# Designing a nanobody against a DUF4494 family protein

The target is a DUF4494 family protein from Porphyromonas; the sequence may be one domain of it.

Target sequence: MDQISLVTARVVRRNEQYGYKLKGKGEQYLVRHQEGENPGDKVVEYLQPFAIEPIIIEAVRLEKGVDFLNQEEERERIYKCTVAYIVLNESTGKESKVRKGMYLYADDCQEALNCVEKSFGLAESAGVVSIAQTKIIELI

Starting nanobody, with residues counted straight along the chain: DVQLQASGGGSVQAGGSLRLSCVASQNLSLFLSLGWYRQVPGSQRERVALINPLGIIYAGSVEGRFTISRDNAKNSIYLQMNNLKPEDSAVYYCRAKDLESYWGQGTQVTVSS

Computed backbone of the complex, before any changes:
């Protein structure tokens, strides 16, 4: 069963532009993994060739009920979007508002909005609540 | 500062070959990923080929025809393009990514029918 987790890792890199600037804040990655796998370990394996000190996994958060909206073409940035829609209980006739989070690659907010609206089709009972650029570096 | 210099584009008849080159100002081993992208006017830039720690990825439209490679000693990334088709015509950009993306200036490839 595929899962998505948000992993924060502290990495000390040999790179003139970045040097050791990650001391104060970690790098964020989304990790697609199977149930039971350790997403932190996947980040360590991915980043090990670039690290000059042991990599520290500072946080791992399972993104329950959050999808990654696949695109055929890679973009530069990862956005997070929240969609709200109405669910009708057939037996009671009551409506409830449900929110769903998703991530996607996009080059700007307008592109991210367009992609999300296309995927959900702007049905009367659904709408985009928020879109924000994240600091997440990659989905791995 | 990271600089990438792309070259090797040109005009070729359909079925022909070209080899694109891209020279980086820094050691290629410092980047999380290296790749080639292409763009035609009025369209979104698309990924053609990518090298990252997990391996090599090609766009479906070029798989089997294009080969990405690297030469760490020369700080160079290459794209060997065989059996070129008119739909491969575009400006090709090399890209290197660490925490930021760095792009080459582009090199034009034009494939005539």
């Amino acid at each position: 069963m595929d899962q998505i987790s948000l992993v924060t890792a502290r990495v000390v890199r040999r790179n003139e532009q970045y040097g050791y600037k990650l001391k104060g804040k970690g790098e964020q990655y989304l990790v697609r993994h199977q149930e039971g796998e350790n997403p932190g370990d996947k980040v360590v394996e991915y980043l090990q060739p670039f690290a000059i000190e042991p990599i520290i996994i500072e946080a791992v958060r399972l993104e329950k009920g959050v999808d990654f909206l696949n695109q055929e073409e890679e973009r530069e940035r990862i956005y997070k979007c929240t969609v709200a829609y109405i669910v009708l209980n057939e037996s009671t006739g009551k409506e409830s508002k449900v929110r769903k989070g998703m991530y996607l690659y996009a080059d700007d907010c307008q592109e991210a909005l367009n992609c999300v609206e296309k995927s959900f089709g702007l049905a009367e009972s659904a709408g985009v609540v928020s879109i924000a650029q994240t600091k997440i570096i990659e989905l791995i | 500062d990271v600089q990438l210099q792309a070259s090797g584009g040109g005009s070729v008849q359909a079925g022909g070959s070209l080899r694109l080159s891209c020279v980086a100002s820094q050691n290629l081993s410092l980047f999380l990923s290296l790749g080639w992208y292409r763009q035609v006017p009025g369209s979104q830039r698309e990924r053609v080929a990518l090298i990252n720690p997990l391996g090599i990825i090609y766009a479906g439209s070029v798989e089997g025809r294009f080969t990405i490679s690297r030469d760490n000693a020369k700080n160079s990334i290459y794209l060997q393009m065989n059996n070129l088709k008119p739909e491969d015509s575009a400006v090709y950009y090399c890209r290197a990514k660490d925490l930021e993306s760095y792009w080459g200036q582009g090199t034009q490839v034009t494939v005539s029918s």

Every structure and every effect described here is computed from modelled interfaces, not measured by experiment, so whether any design really binds is unknown.

## The first and third loops

Problem: The first loop, CDR1, carries Phe31 and Leu32 side by side. What happens with tryptophan in place of Phe31 and isoleucine in place of Leu32?

Solution: This design is expected to be a weaker binder, so the starting design remains the current lead. Before the edits, the binder's Leu32 rests against the target's Phe50, while Phe31 only grazes it. Afterwards the model cannot place either residue with confidence. Isoleucine is as greasy as leucine, so lost polarity or charge is not the issue; the altered side-chain shape or tryptophan's bulk may be. The two edits are not separated.

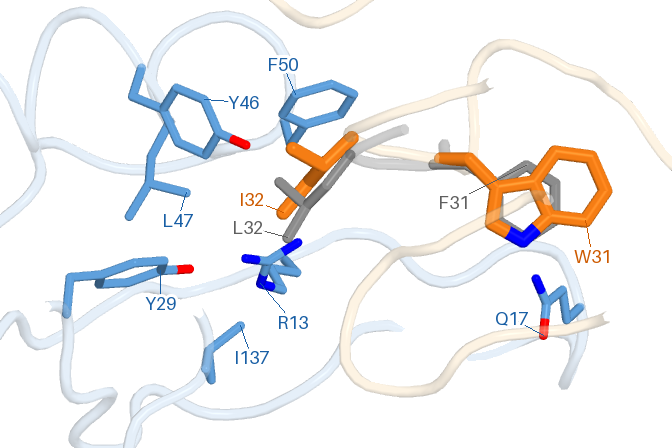
Close-up of isoleucine in place of Leu32 and tryptophan in place of Phe31, with the old side chains gray, the new ones orange and target residues including Phe50, Tyr46 and Leu47 blue. Here and below, any dashes link polar atoms that lie close in one sampled model; the text follows the consensus of the predictions, so the two can differ.

Problem: One edit falls in CDR1 and one in CDR3, the third loop. What do isoleucine in place of Leu28 and phenylalanine in place of Leu99 do together?

Solution: The pair is predicted to bind better, and this design becomes the current lead. Residue 28 has no lasting contact with the target before or after. Leu99 sits against the target's Arg13, Glu27 and Ile137; Phe99 keeps all three and adds Lys21. The larger aromatic ring probably covers more surface, but the contacts alone cannot say which edit matters.

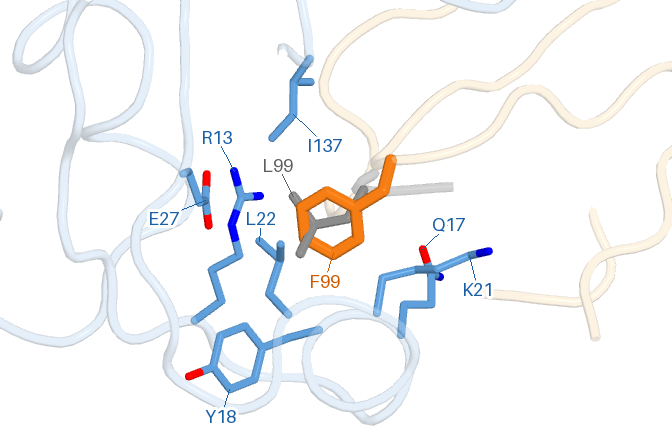
Close-up of phenylalanine in place of Leu99, with target residues Arg13, Lys21, Glu27 and Ile137 among those drawn.

## The second loop and its neighbors

Problem: Leu50 belongs to CDR2, the second loop, and Glu100 to CDR3. Can the current lead take proline in place of Leu50 and glutamine in place of Glu100?

Solution: It is a poorer predicted binder with both edits, and the current lead stays. Leu50 makes only a glancing contact with the target's Glu73, whereas Glu100 forms a salt bridge with the target's Arg77. Neither new residue is placed confidently. Glutamine has no charge to offer Arg77, which may contribute, but proline could equally be the cause.

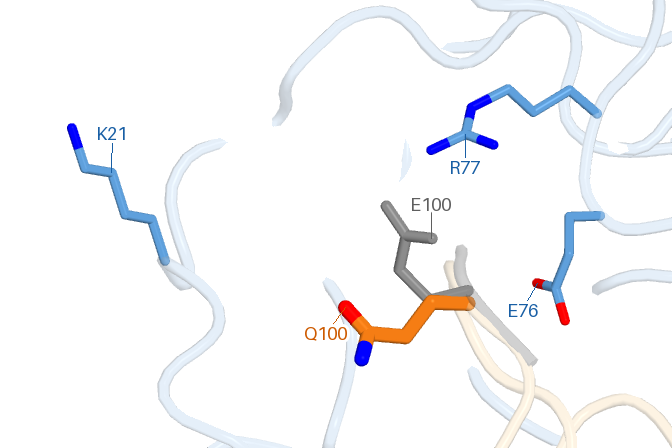
Close-up of glutamine in place of Glu100, with target residues Lys21, Glu76 and Arg77.

Problem: Asn52 and Pro53 are neighbors in CDR2. How does the current lead respond to arginine in place of Asn52 and valine in place of Pro53?

Solution: The result is predicted to bind worse, so neither edit is kept. Yet the contacts look richer. Asn52 lies against the target's Tyr46, while Arg52 instead forms a salt bridge with Glu138. Val53 holds the same two target residues as Pro53, Tyr46 and Phe50. Elsewhere, the binder's Arg47 hydrogen-bonds to the backbone of Glu72, and Lys97 pairs with Glu74. These contacts do not explain the decline: a new salt bridge is no guarantee of a better prediction.

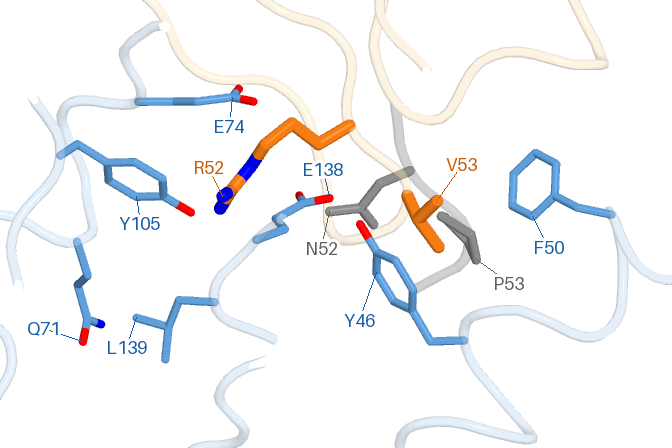
Close-up of arginine in place of Asn52 and valine in place of Pro53, with target residues Tyr46, Phe50, Glu74 and Glu138 among those drawn.

Problem: What follows from arginine in place of Ser33, in CDR1, and glutamate in place of Pro53, in CDR2?

Solution: Together these edits are predicted to be very harmful, and the current lead is unchanged. Ser33 merely brushes the target's Glu138, but Pro53 sits against Tyr46 and Phe50. With the edits, neither position has a reliable placement. A charged glutamate is a poor match for two aromatic residues, which may account for part of the loss; the share due to Arg33 is unknown.

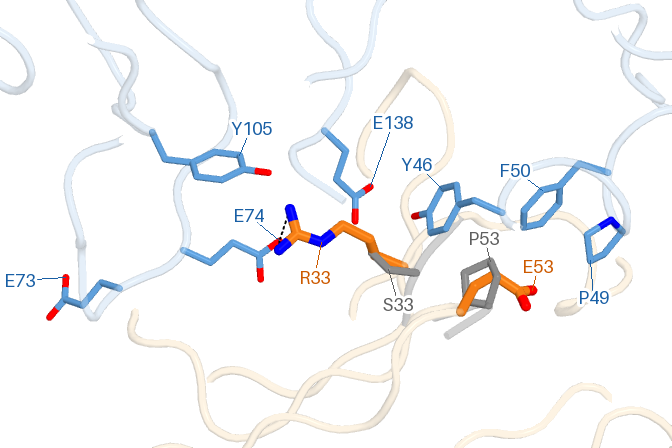
Close-up of arginine in place of Ser33 and glutamate in place of Pro53, with target residues Tyr46, Phe50 and Glu138 among those drawn.

## The third loop at close range

Problem: The current lead carries Phe99. Does it matter if leucine, the starting residue, returns in place of Phe99?

Solution: The edit is predicted to be harmless, leaving binding about the same, and the current lead keeps Phe99. Leu99 still touches the target's Glu27 and Ile137 but gives up Arg13 and Lys21, while the binder's Leu30 picks up Glu16. Both side chains are greasy, which may be what counts here. This design differs from the starting one only by Ile28, a hint that the earlier gain does not rest on Phe99 alone.

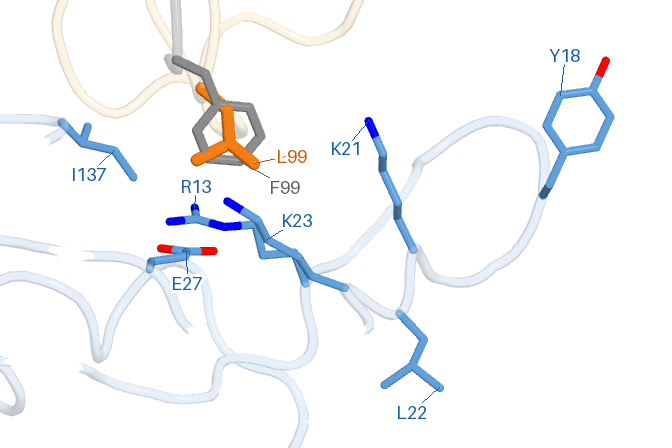
Close-up of leucine in place of Phe99, with target residues Arg13, Lys21, Glu27 and Ile137 among those drawn.

Problem: Back in CDR2, what does leucine in place of Asn52 do on its own?

Solution: This single edit makes a far weaker predicted binder, and the current lead stands. Asn52 rests on the target's Tyr46; Leu52 has no dependable position. The two side chains are similar in size, so the loss of polarity is a likely reason. Polarity may not be enough, though, since arginine here also fared poorly, alongside Val53.

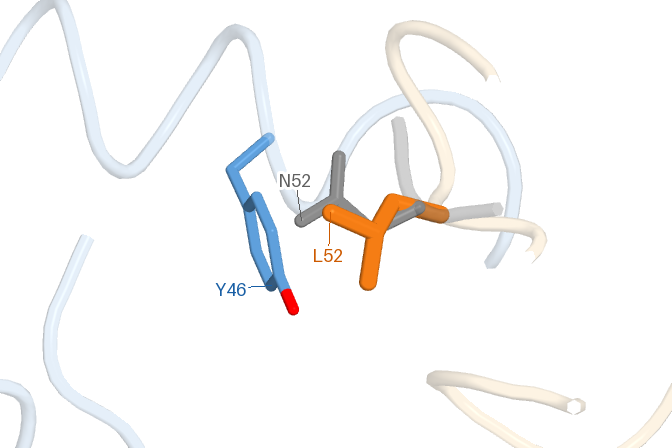
Close-up of leucine in place of Asn52, with target residue Tyr46.

Problem: Lys97 lies in CDR3. Can asparagine, polar but uncharged, stand in place of Lys97?

Solution: It is expected to be a much weaker binder, so Lys97 stays in the current lead. Lys97 hydrogen-bonds to the backbone of the target's Ile137 and forms a salt bridge with Glu138. Asn97 has no confident placement. As this is the only edit, the drop belongs to position 97, and the missing positive charge is the likely reason.

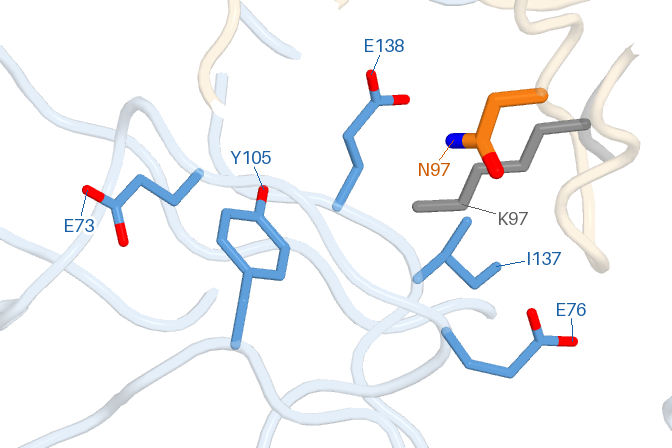
Close-up of asparagine in place of Lys97, with target residues Glu73, Glu76, Ile137 and Glu138 among those drawn.

Problem: What if the replacements are greasy, with phenylalanine in place of Gln26 in CDR1 and isoleucine in place of Lys97?

Solution: Predicted binding falls sharply, and the current lead is kept. Gln26 sits against the target's Gln17, and Lys97 makes the same two bonds as before; both edited residues lose any trustworthy placement. Isoleucine cannot pair with an acid, which fits the result with asparagine. Whether Phe26 adds to the harm cannot be told.

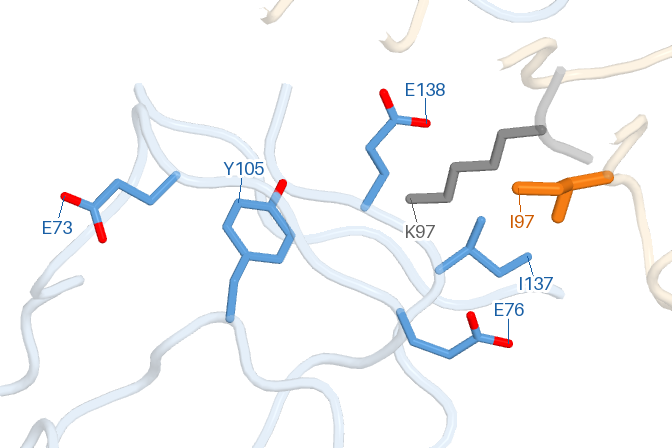
Close-up of isoleucine in place of Lys97, with target residues Glu73, Glu76, Ile137 and Glu138 among those drawn.

## Around the rim of the second and first loops

Problem: Ile57 is at the far end of CDR2. What does lysine in place of Ile57 change?

Solution: The edit is predicted to be helpful, and this design becomes the current lead. Neither Ile57 nor Lys57 holds a lasting contact with the target. The one recorded gain is elsewhere, a salt bridge from the binder's Arg47 to the target's Glu72. How residue 57 would bring that about is not clear from the contacts.

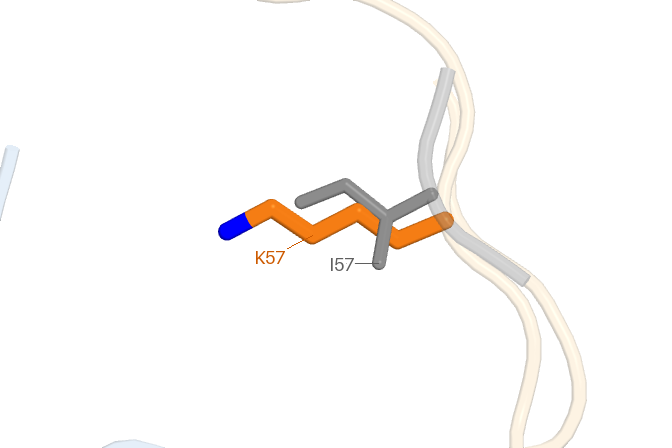
Close-up of lysine in place of Ile57, where no target residue is close enough to be drawn.

Problem: CDR1 is edited twice, with glutamate in place of Ser29 and methionine in place of Leu32. How does the current lead fare?

Solution: It is a better predicted binder with the two edits, which both carry forward into the new current lead. Residue 29 grazes the target's Phe50 before and after. Leu32 touches Phe50 alone, while Met32 reaches Tyr46 as well. In CDR2, Pro53 gains Pro49, and Leu54 gains Lys42 and Glu45. Methionine's long, flexible, greasy chain plausibly suits the two aromatic residues, though Glu29 may share the credit.

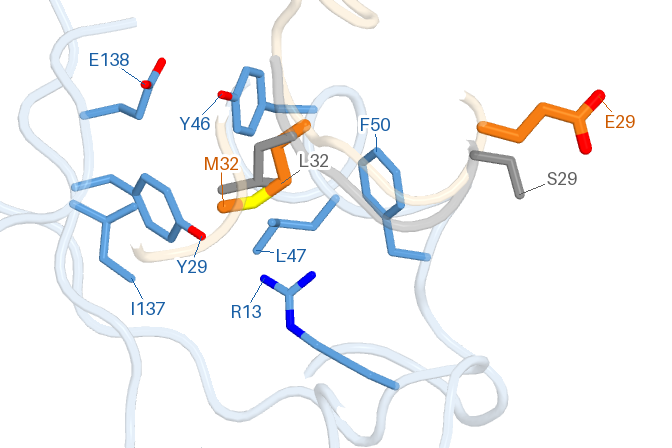
Close-up of methionine in place of Leu32 and glutamate in place of Ser29, with target residues Tyr46, Leu47 and Phe50 among those drawn.

## Where the loops share the surface

Problem: Two CDR3 residues gain acidic replacements: glutamate in place of Asp98 and aspartate in place of Ser101. Does the current lead tolerate them?

Solution: Binding is predicted to be worse, and the current lead remains. Asp98 hydrogen-bonds to the target's Tyr18 and lies against it; Glu98 only skims Arg13, Arg14 and Ile137. Ser101 hydrogen-bonds to Glu76, but Asp101 brings a second negative charge close to that acid. Repulsion there is a plausible cause. Several CDR2 contacts also disappear, including Asn52 with Tyr46, and the edits are not tested apart.

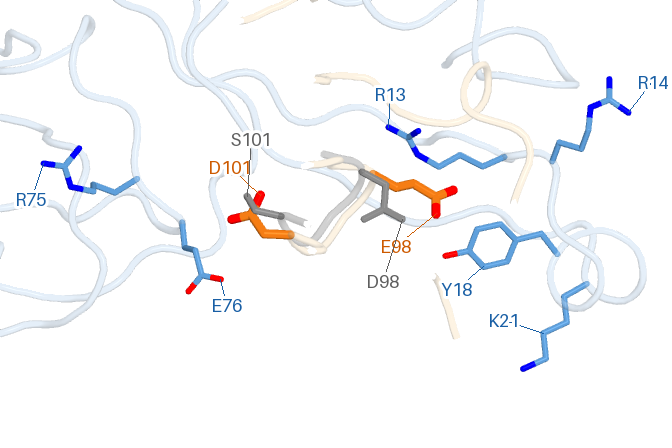
Close-up of glutamate in place of Asp98 and aspartate in place of Ser101, with target residues Arg13, Arg14, Tyr18 and Glu76 among those drawn.

Problem: What do lysine in place of Leu54, in CDR2, and leucine in place of Phe99, in CDR3, do together?

Solution: This design is expected to be a stronger binder and becomes the current lead. Leu54 touches the target's Lys42, Glu45, Tyr46 and Ile140, and Lys54 keeps only Tyr46. Leu99 retains Arg13, Leu22 and Ile137 but drops Tyr18 and Glu27. Met32 and Asn52 also let go of Tyr46. Against these losses, the binder's Arg45 gains a salt bridge with Asp107, despite lying near the like-charged Arg75, and Leu30 reaches Arg14. The new charge pair may help, but the contacts do not settle which edit matters.

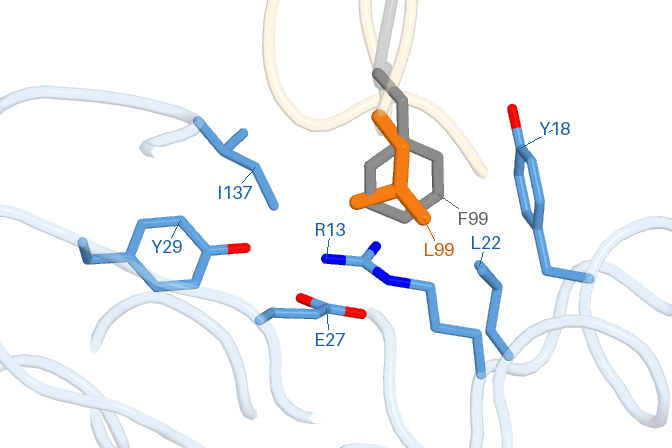
Close-up of leucine in place of Phe99, with target residues Arg13, Tyr18, Leu22 and Ile137 among those drawn.

Problem: Can threonine in place of Leu30, in CDR1, and alanine in place of Lys97, in CDR3, be accommodated?

Solution: The combination is predicted to be severely harmful, and the current lead holds. Leu30 rests on the target's Arg14 and Asn15, while Lys97 pairs with Glu73 and hydrogen-bonds to the backbone of Ile137. After the edits the nanobody is modelled in a different pose, where Thr30 and Ala97 make only fleeting contacts. Alanine has no charge for the acids, in line with the other losses at 97; Thr30's part is unresolved.

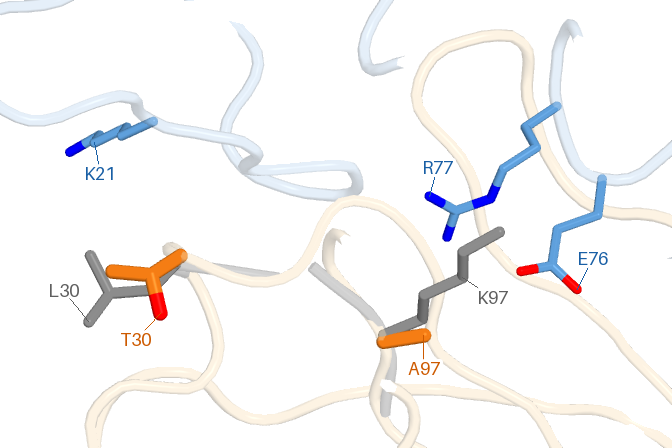
Close-up of threonine in place of Leu30 and alanine in place of Lys97, with the old binder laid onto the new pose and target residues Lys21, Glu76 and Arg77.

Problem: What is the effect of glutamine in place of both Leu30 and Glu100?

Solution: The pair is predicted to be harmless, with binding about the same, and the current lead is not replaced. Gln30 leaves Arg14 and Asn15 and just grazes Phe50. Glu100, which now makes only slight contact with Tyr18, gives way to a glutamine with no lasting contact. Leu99 also loses Leu22. With so little riding on Glu100 in this pose, losing its charge may cost little.

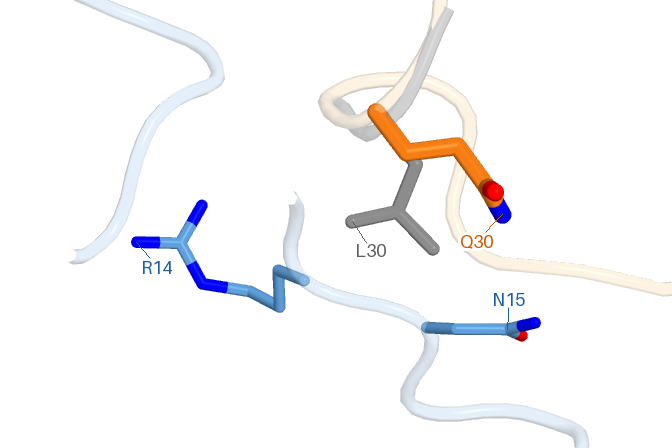
Close-up of glutamine in place of Leu30, with target residues Arg14 and Asn15.

## The complete interface

The best design is the one that brought in Lys54 and restored Leu99. It is predicted to bind far better than the starting design, from which it differs by Ile28, Glu29, Met32, Lys54 and Lys57.

Final nanobody: DVQLQASGGGSVQAGGSLRLSCVASQNIELFMSLGWYRQVPGSQRERVALINPKGIKYAGSVEGRFTISRDNAKNSIYLQMNNLKPEDSAVYYCRAKDLESYWGQGTQVTVSS

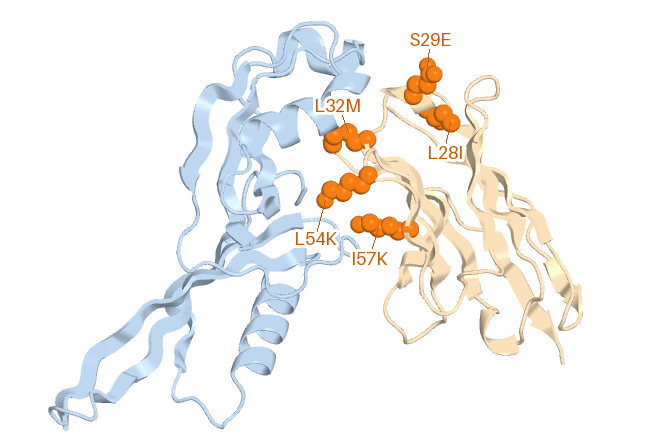
The whole final complex, with the target pale blue, the binder pale orange and the side chains that differ from the start shown as orange spheres.

## What this target wants from a binder

The predictions most clearly favor a lysine at position 97, facing the target's acids and the backbone of Ile137. Asparagine alone is very harmful there, and isoleucine and alanine fail in company.

Against the target's Tyr46 and Phe50, they favor greasy, well-fitting side chains: methionine or leucine at 32 and proline at 53. Asn52 is best left alone, and Lys54 is compatible with the best result. Position 99 accepts leucine or phenylalanine.

Around the target's Glu72 to Glu76, the best model uses Arg45, Arg47 and Arg95, none of which was varied, and a neutral Ser101. Extra acids facing this stretch look unwise, though Asp101 was tried only with Glu98. Asp98, beside Tyr18, is likewise worth keeping.

Contacts are only a partial guide: Lys57 is predicted to help without touching the target, while Arg52 gains a salt bridge in a design predicted to be worse.